Designing a minibinder against PqqD

The target was coenzyme PQQ synthesis protein D (PqqD) from Clostridium.

Target sequence: MVKIVSTDFPIRVVEKTDFFYLFNTKTFETISLDKISIRIFEKIKYKGVCTNDELNQYAKINNVSEKDVWALIDFLQINQFLSVSKGLNYD

Starting binder sequence: FKISKRQVIEMLKVNVESAEEVLGIEVSDKELSAFEQIISYVENGELDKAEAAALSLNQDSKVAREFVKLVQQYIN

The predicted pose of the binder on its target:
Amino acid sequence: MVKIVSTDFPIRVVEKTDFFYLFNTKTFETISLDKISIRIFEKIKYKGVCTNDELNQYAKINNVSEKDVWALIDFLQINQFLSVSKGLNYD
Amino acid sequence: FKISKRQVIEMLKVNVESAEEVLGIEVSDKELSAFEQIISYVENGELDKAEAAALSLNQDSKVAREFVKLVQQYIN
């Protein structure tokens, strides 16, 4: 039903001691992510397009609940660090 | 998701550094001084001054608008 899609513009990642910071090269907005959240974000970025089932699998591997991972996705979408498509999913 | 004082300071610094690197725009000495003053106000807990200084920046700049956003987010 749902696809998570990486942006077509660069997202700059800056590692600091306790947090990673994402800089959006389109909006110039900056957010912070913890280590587990950045791991999930970078998996999506590397893959380009991620289904809801693949996201739930990434969450399980990282010991993150489905509720928490979807809260992360919503946060990233609202801030334009990824998009969520309710397209032609067959479910 | 609340940001801490340490996080907002790092975000402000990352924002300036990233904007300059991505756009190749050299931040003028005057602009850099203004950004550093805002960061110093946040470090010292002078949040009203930080917000006022951020709002006095040229708001045509995406960096300035993000500074306002981040400072106001932290104040909330």
């Amino acid at each position: 039903m749902v696809k998570i899609v990486s942006t077509d513009f660069p997202i700059r990642v800056v590692e600091k001691t306790d947090f990673f910071y994402l800089f959006n090269t389109k909006t110039f907005e900056t957010i912070s992510l913890d280590k587990i959240s950045i791991r999930i974000f970078e998996k999506i970025k590397y893959k380009g397009v991620c289904t809801n089932d693949e996201l739930n699998q990434y969450a399980k591997i990282n010991n993150v609940s489905e509720k928490d991972v979807w809260a992360l996705i919503d946060f990233l979408q609202i801030n334009q660090f990824l998009s969520v498509s309710k397209g032609l999913n067959y479910d | 998701f609340k940001i801490s004082k340490r996080q907002v300071i790092e975000m402000l610094k990352v924002n300036v550094e990233s904007a300059e690197e991505v756009l190749g725009i050299e931040v003028s000495d005057k602009e850099l001084s203004a950004f550093e003053q805002i960061i110093s106000y946040v470090e010292n807990g002078e949040l009203d001054k930080a917000e006022a200084a951020a709002l006095s920046l040229n708001q045509d700049s995406k960096v300035a608008r993000e500074f306002v956003k981040l400072v106001q987010q932290y104040i909330n």

All structures and effects on binding described here were computed, and none was tested by experiment.

The first trial swapped the binder's glutamine 7 to lysine and lysine 62 to isoleucine, and modeling suggested a large loss of affinity. Gln7 had rested against the target's Phe19 and hydrogen bonded to its Ser32, while Lys62 had touched its Phe28 and bonded to its Lys26 backbone. The variant could not be placed reliably, so its contacts were unknown. The starting design remained the baseline, the best design so far.

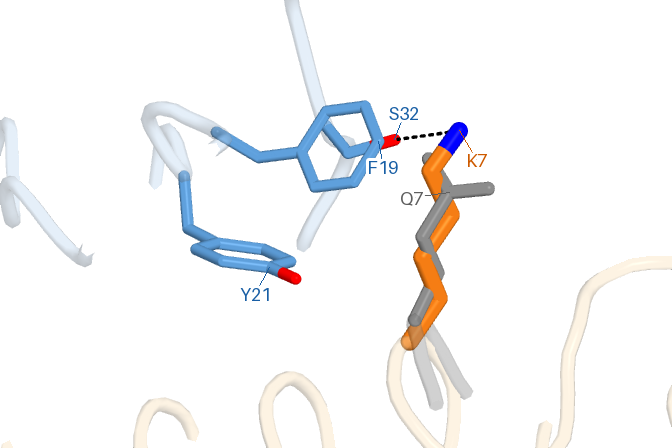
Binder glutamine 7 to lysine, with the old side chain in gray, the new one in orange, and target Phe19, Tyr21 and Ser32 in blue. Here and below, any dashes link polar atoms that lie close in one sampled model; the description keeps to bonds found in a majority of the models.

Next, swapping alanine 19 to valine and leucine 23 to methionine kept predicted binding about steady. Both original residues had leaned on the target's Phe28. Their replacements kept that contact and reached its Phe23, with the methionine also touching its Thr25, but binder Ser18 stopped packing against target Arg12. The added hydrophobic contact brought no net benefit, and neither swap was kept.

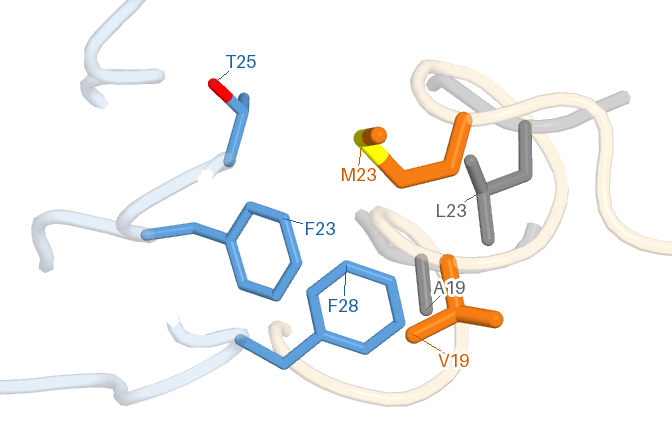
Binder alanine 19 to valine and leucine 23 to methionine, beside target Phe23, Thr25 and Phe28.

A variant taking methionine 11 to glutamate and lysine 62 to glutamate was compared with the baseline, and its predicted binding was far worse. Met11 had nestled against the target's Tyr21, Thr30 and Ile31, where a carboxylate would probably be costly to shield from water. The other swap reversed a charge beside target Phe28. No dependable model of the complex emerged, and both were dropped.

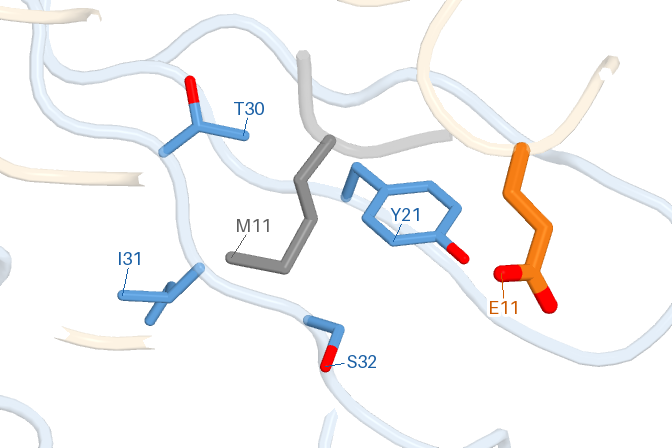
Binder methionine 11 to glutamate, laid onto the earlier design's pose near target Tyr21, Thr30, Ile31 and Ser32.

Changing valine 14 to leucine and serine 18 to tyrosine was predicted to lower binding sharply. The binder's Val14 had fitted against the target's Val14 and Tyr21, and binder Ser18 had hydrogen bonded to target Arg12. Larger side chains may have crowded this face of the first helix, though the variant's placement was too uncertain to show it. The baseline stood.

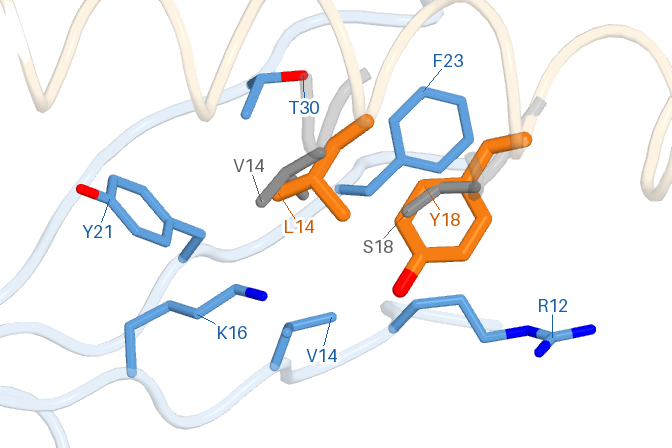
Binder valine 14 to leucine and serine 18 to tyrosine, with target residues including Arg12, Val14, Tyr21 and Phe23.

Modeling suggested that, on swapping serine 18 to leucine and glutamate 66 to serine, the binder lost affinity. Leu18 still touched the target's Arg12 and Phe23 but had no hydroxyl to bond with the arginine. Ser66 bonded to the target backbone at Phe28, whereas Glu66 had done so at Thr30. Binder Val14 and Asn15 also lost contact with target Tyr21 and Phe23, respectively. Either swap could have disturbed the fit, and neither was retained.

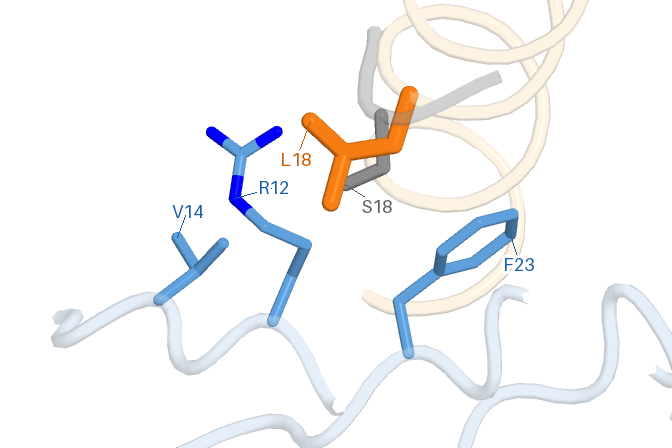
Binder serine 18 to leucine, facing target Arg12, Val14 and Phe23.

In the sixth trial, swapping glutamate 10 to aspartate and leucine 23 to proline raised predicted binding. The shorter Asp10 kept the hydrogen bond and packing with target Tyr21 but no longer touched target Lys16. Pro23, in a loop, gave up contact with target Phe28, while binder Val14 gained one with target Thr30. Perhaps the shorter acid or a stiffer loop let the helix settle better. Both swaps entered the baseline.

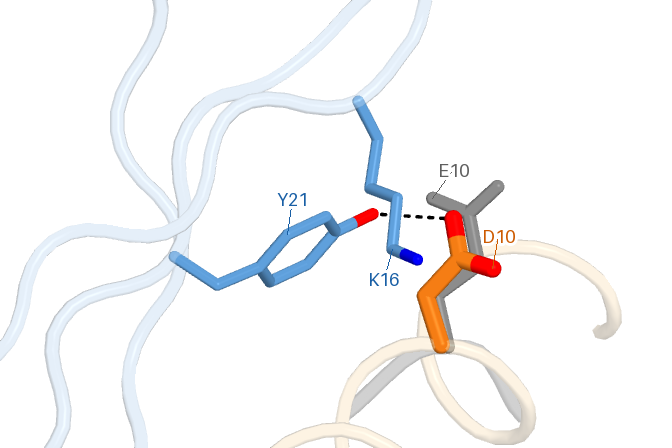
Binder glutamate 10 to aspartate, next to target Lys16 and Tyr21.

Against this new baseline, a variant taking glutamine 7 to isoleucine and valine 14 to phenylalanine was predicted to bind far worse. Ile7 touched the target's Phe19 and Tyr21 but lost the bond to its Ser32, and Phe14 spread over a wider patch that included target Arg12 and Phe23. Meanwhile binder Asn15 left target Phe23, and binder Glu66 lost its bond to the target backbone. The bulky ring may have gained contacts at the expense of the overall fit. The pair was discarded.

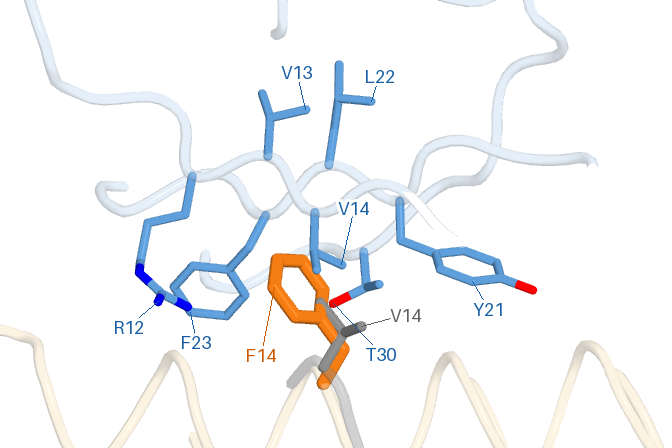
Binder valine 14 to phenylalanine, among target residues including Arg12, Val14, Tyr21 and Phe23.

Changing glutamate 17 to leucine and leucine 70 to aspartate was predicted to lower binding greatly. Glu17 had only grazed the target's Arg12, and Leu70 its Thr30, so the old contacts explained little, and new ones could not be assigned. Aspartate is a poor helix former and might have unsettled the binder's fourth helix. The baseline was unchanged.

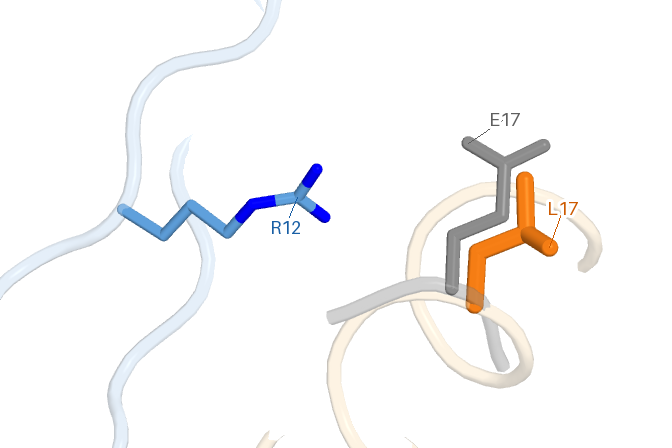
Binder glutamate 17 to leucine, near target Arg12.

On swapping alanine 19 to glycine and glutamate 66 to lysine, the binder lost a great deal of modeled affinity. Glu66 had sat close to the target's Glu29, so a positive charge might have looked attractive, but it had also bonded to the backbone of target Thr30. Glycine removed the methyl group touching target Phe28 and may have loosened the first helix. No trustworthy arrangement was found, and both swaps were left behind.

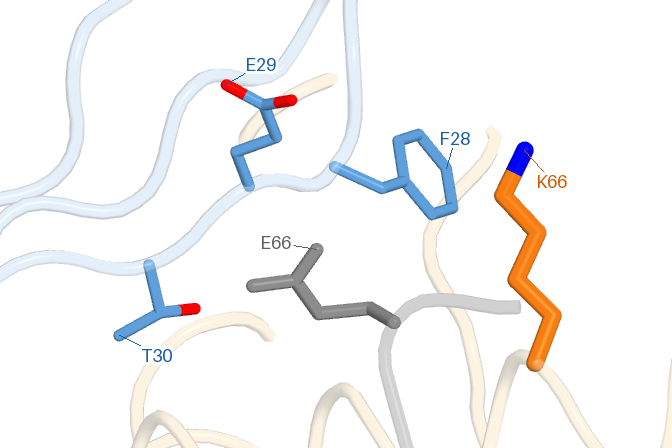
Binder glutamate 66 to lysine, laid onto the earlier design's pose beside target Phe28, Glu29 and Thr30.

In trial ten, swapping serine 18 to isoleucine and glutamate 21 to tryptophan lowered predicted binding steeply. Both original residues had engaged the target's Arg12, the serine through a hydrogen bond and the glutamate through a salt bridge. The variant had no reliable placement, but bulky, largely nonpolar groups plausibly made poor substitutes for the arginine's polar partners. The baseline stayed as it was.

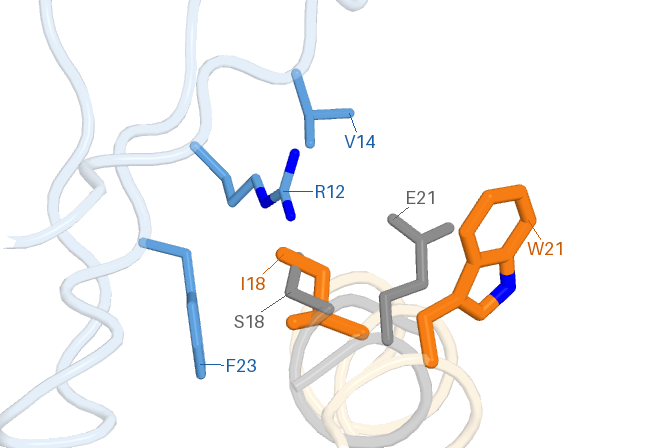
Binder serine 18 to isoleucine and glutamate 21 to tryptophan, with target Arg12, Val14 and Phe23.

A variant taking methionine 11 to serine and alanine 19 to valine was weighed against the baseline, and its computed binding was worse. Ser11 still touched the target's Tyr21 and Thr30 but fell short of its Ile31, while Val19 stayed on target Phe28. Since that valine had been tolerated in the second trial, losing methionine's long nonpolar chain seemed the likelier cause. Neither swap went forward.

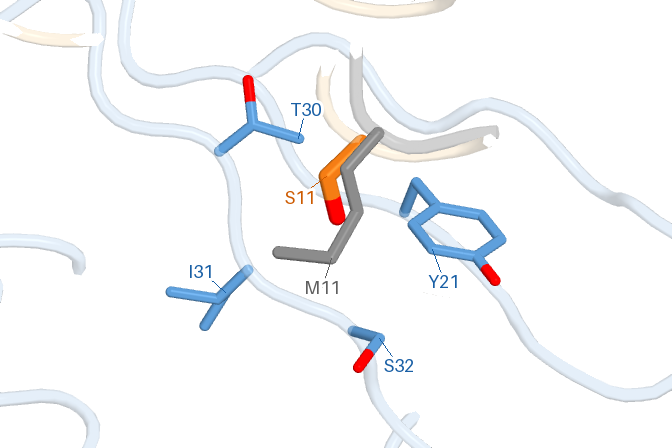
Binder methionine 11 to serine, beside target Tyr21, Thr30, Ile31 and Ser32.

Changing phenylalanine 35 to tyrosine and valine 63 to isoleucine was predicted to raise binding. Ile63 lay against the target's Phe28 as the valine had, and its extra carbon may have filled the space better. Position 35, in the second helix, had no lasting target contact before or after, although it could have acted through the fold. Target Phe23 now touched binder Ala19 and no longer binder Asn15. This variant became the baseline.

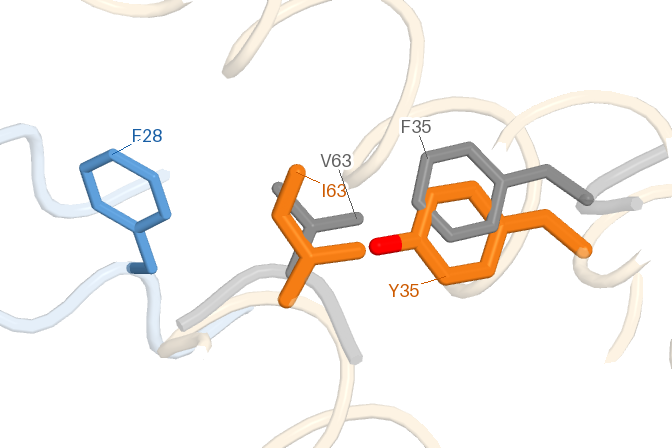
Binder valine 63 to isoleucine and phenylalanine 35 to tyrosine, shown with target Phe28.

Modeling suggested that, on swapping lysine 62 to glutamine and leucine 70 to asparagine, the binder lost much of its affinity. Gln62 stayed against target Phe28, but its hydrogen bond moved along the target backbone from Lys26 to Thr27. Asn70 made no steady contact. Binder Met11 lost target Ile31, and binder Ala19 lost target Phe23 and Phe28, suggesting that changes in the fourth helix had shifted the first. Both were rejected.

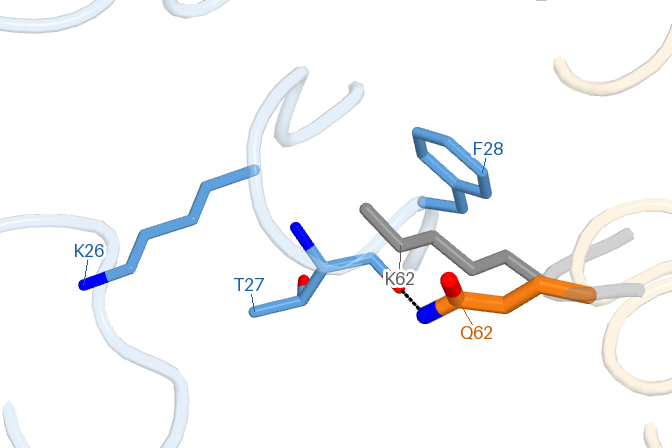
Binder lysine 62 to glutamine, alongside target Lys26, Thr27 and Phe28.

Swapping aspartate 10 to serine and valine 22 to alanine then lowered predicted binding by a wide margin. Ser10 still touched the target's Tyr21 but lacked the hydrogen bond that both acids had made. Val22 had been covering target Phe23, Thr25 and Phe28, and alanine held none of them. Binder Ala19 also slipped off target Phe23. Both the polar and hydrophobic losses could have mattered, and the baseline held.

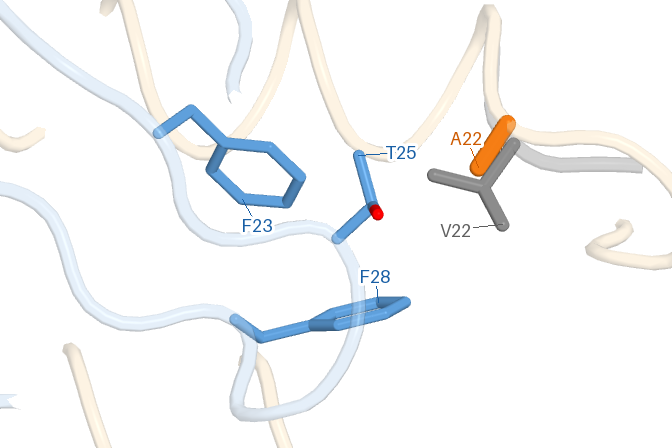
Binder valine 22 to alanine, near target Phe23, Thr25 and Phe28.

A variant taking phenylalanine 1 to asparagine and asparagine 15 to leucine was set against the baseline, and its predicted binding was better. Asn15 had hydrogen bonded to the target's Thr30 and Phe28 backbone. Leu15 traded those bonds for packing against target Phe23, while binder Val22 lost target Thr25. A leucine costs less to remove from water than an amide and may have suited this aromatic patch. Position 1 had no stable target contact either way, but its contribution was not isolated. Both swaps were carried forward.

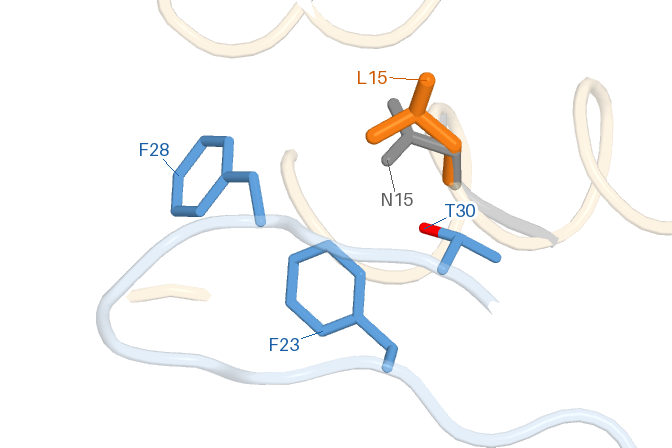
Binder asparagine 15 to leucine, among target Phe23, Phe28 and Thr30.

Changing serine 4 to threonine and phenylalanine 67 to methionine was predicted to leave binding essentially intact. Neither position, one in a loop and the other in the fourth helix, held on to the target before or after. Each swap also preserved the residue's broad character, which may explain the tolerance. Neither was adopted.

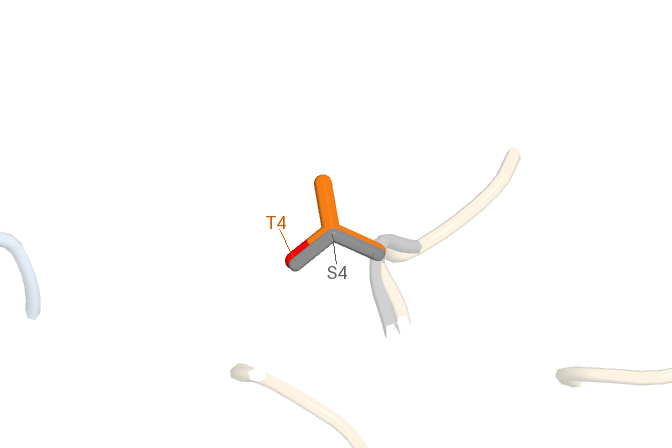
Binder serine 4 to threonine, with no target residue close enough to draw.

On swapping isoleucine 25 to valine and serine 33 to alanine, the binder roughly retained its modeled affinity. Val25 touched the target's Phe28 from its loop just as Ile25 had, so the smaller branched chain apparently sufficed. Position 33 made no persistent target contact in either form. The baseline was kept.

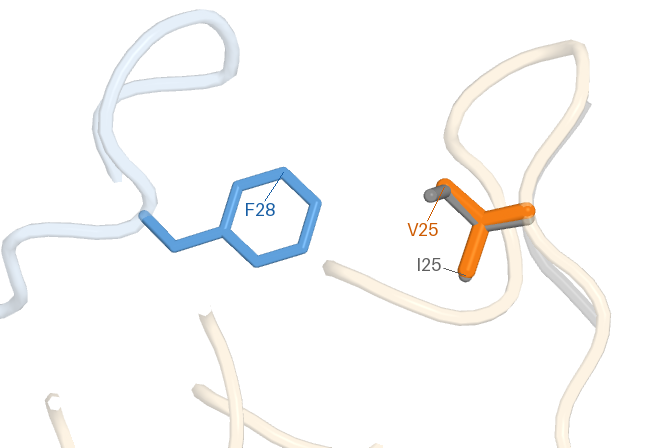
Binder isoleucine 25 to valine, next to target Phe28.

Swapping serine 4 to threonine and valine 8 to alanine lowered predicted binding. Neither position steadily touched the target before or after, yet binder Ala19 lost target Phe23 and binder Glu66 lost its bond to the backbone of target Thr30. Since Thr4 had been tolerated in another pairing, one reading was that Val8 helped support the first helix. These swaps were not kept.

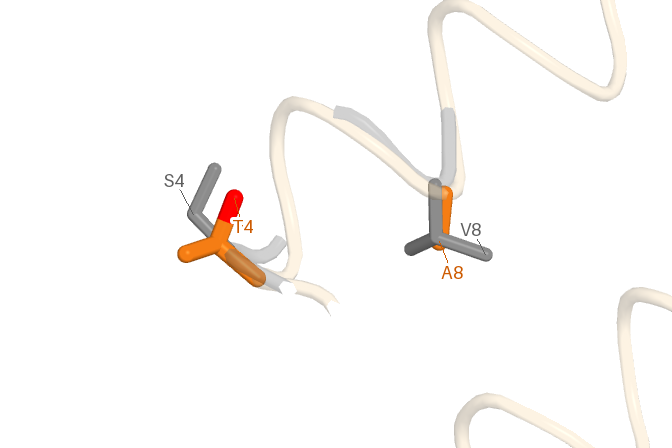
Binder serine 4 to threonine and valine 8 to alanine, with no target residue near enough to show.

The best design overall came from trial fifteen and was predicted to bind far better than the start, with a confidently modeled interface. It carried the new residues Asn1, Asp10, Leu15, Pro23, Tyr35 and Ile63.

Final binder sequence: NKISKRQVIDMLKVLVESAEEVPGIEVSDKELSAYEQIISYVENGELDKAEAAALSLNQDSKIAREFVKLVQQYIN

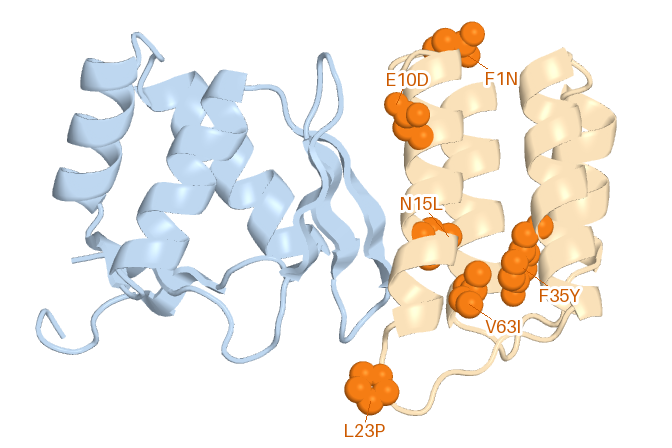
The whole final complex, with the target in pale blue, the binder in pale orange, and side chains that differ from the start as orange spheres.

So what did this target want from a binder? Swaps always came in pairs, so lessons about single positions remained inferences. The predictions favored nonpolar cover for the target's Phe23 and Phe28, supplied by the binder's Leu15, Ala19, Val22, Ile63 and an isoleucine or valine at 25. Around the target's Tyr21, they favored an acid at binder position 10 to accept a hydrogen bond, a long nonpolar methionine at 11 and a compact valine at 14.

The favored designs also kept their polar links. Binder Gln7 bonded to target Ser32, and the small binder Ser18 to target Arg12. In the final model, binder Lys62 and Glu66 held the target backbone, while binder Lys69, never varied, paired with target Glu29 and bonded to target Asn79.

The predictions disfavored variants with added bulk at binder positions 14 or 18, a charged or short residue at 11, smaller residues at 8, 19 or 22, or replacements for Gln7, Lys62, Glu66 or Leu70. On the whole, they favored moderately sized hydrophobic side chains against the target's aromatic rings, with the surrounding polar links left in place.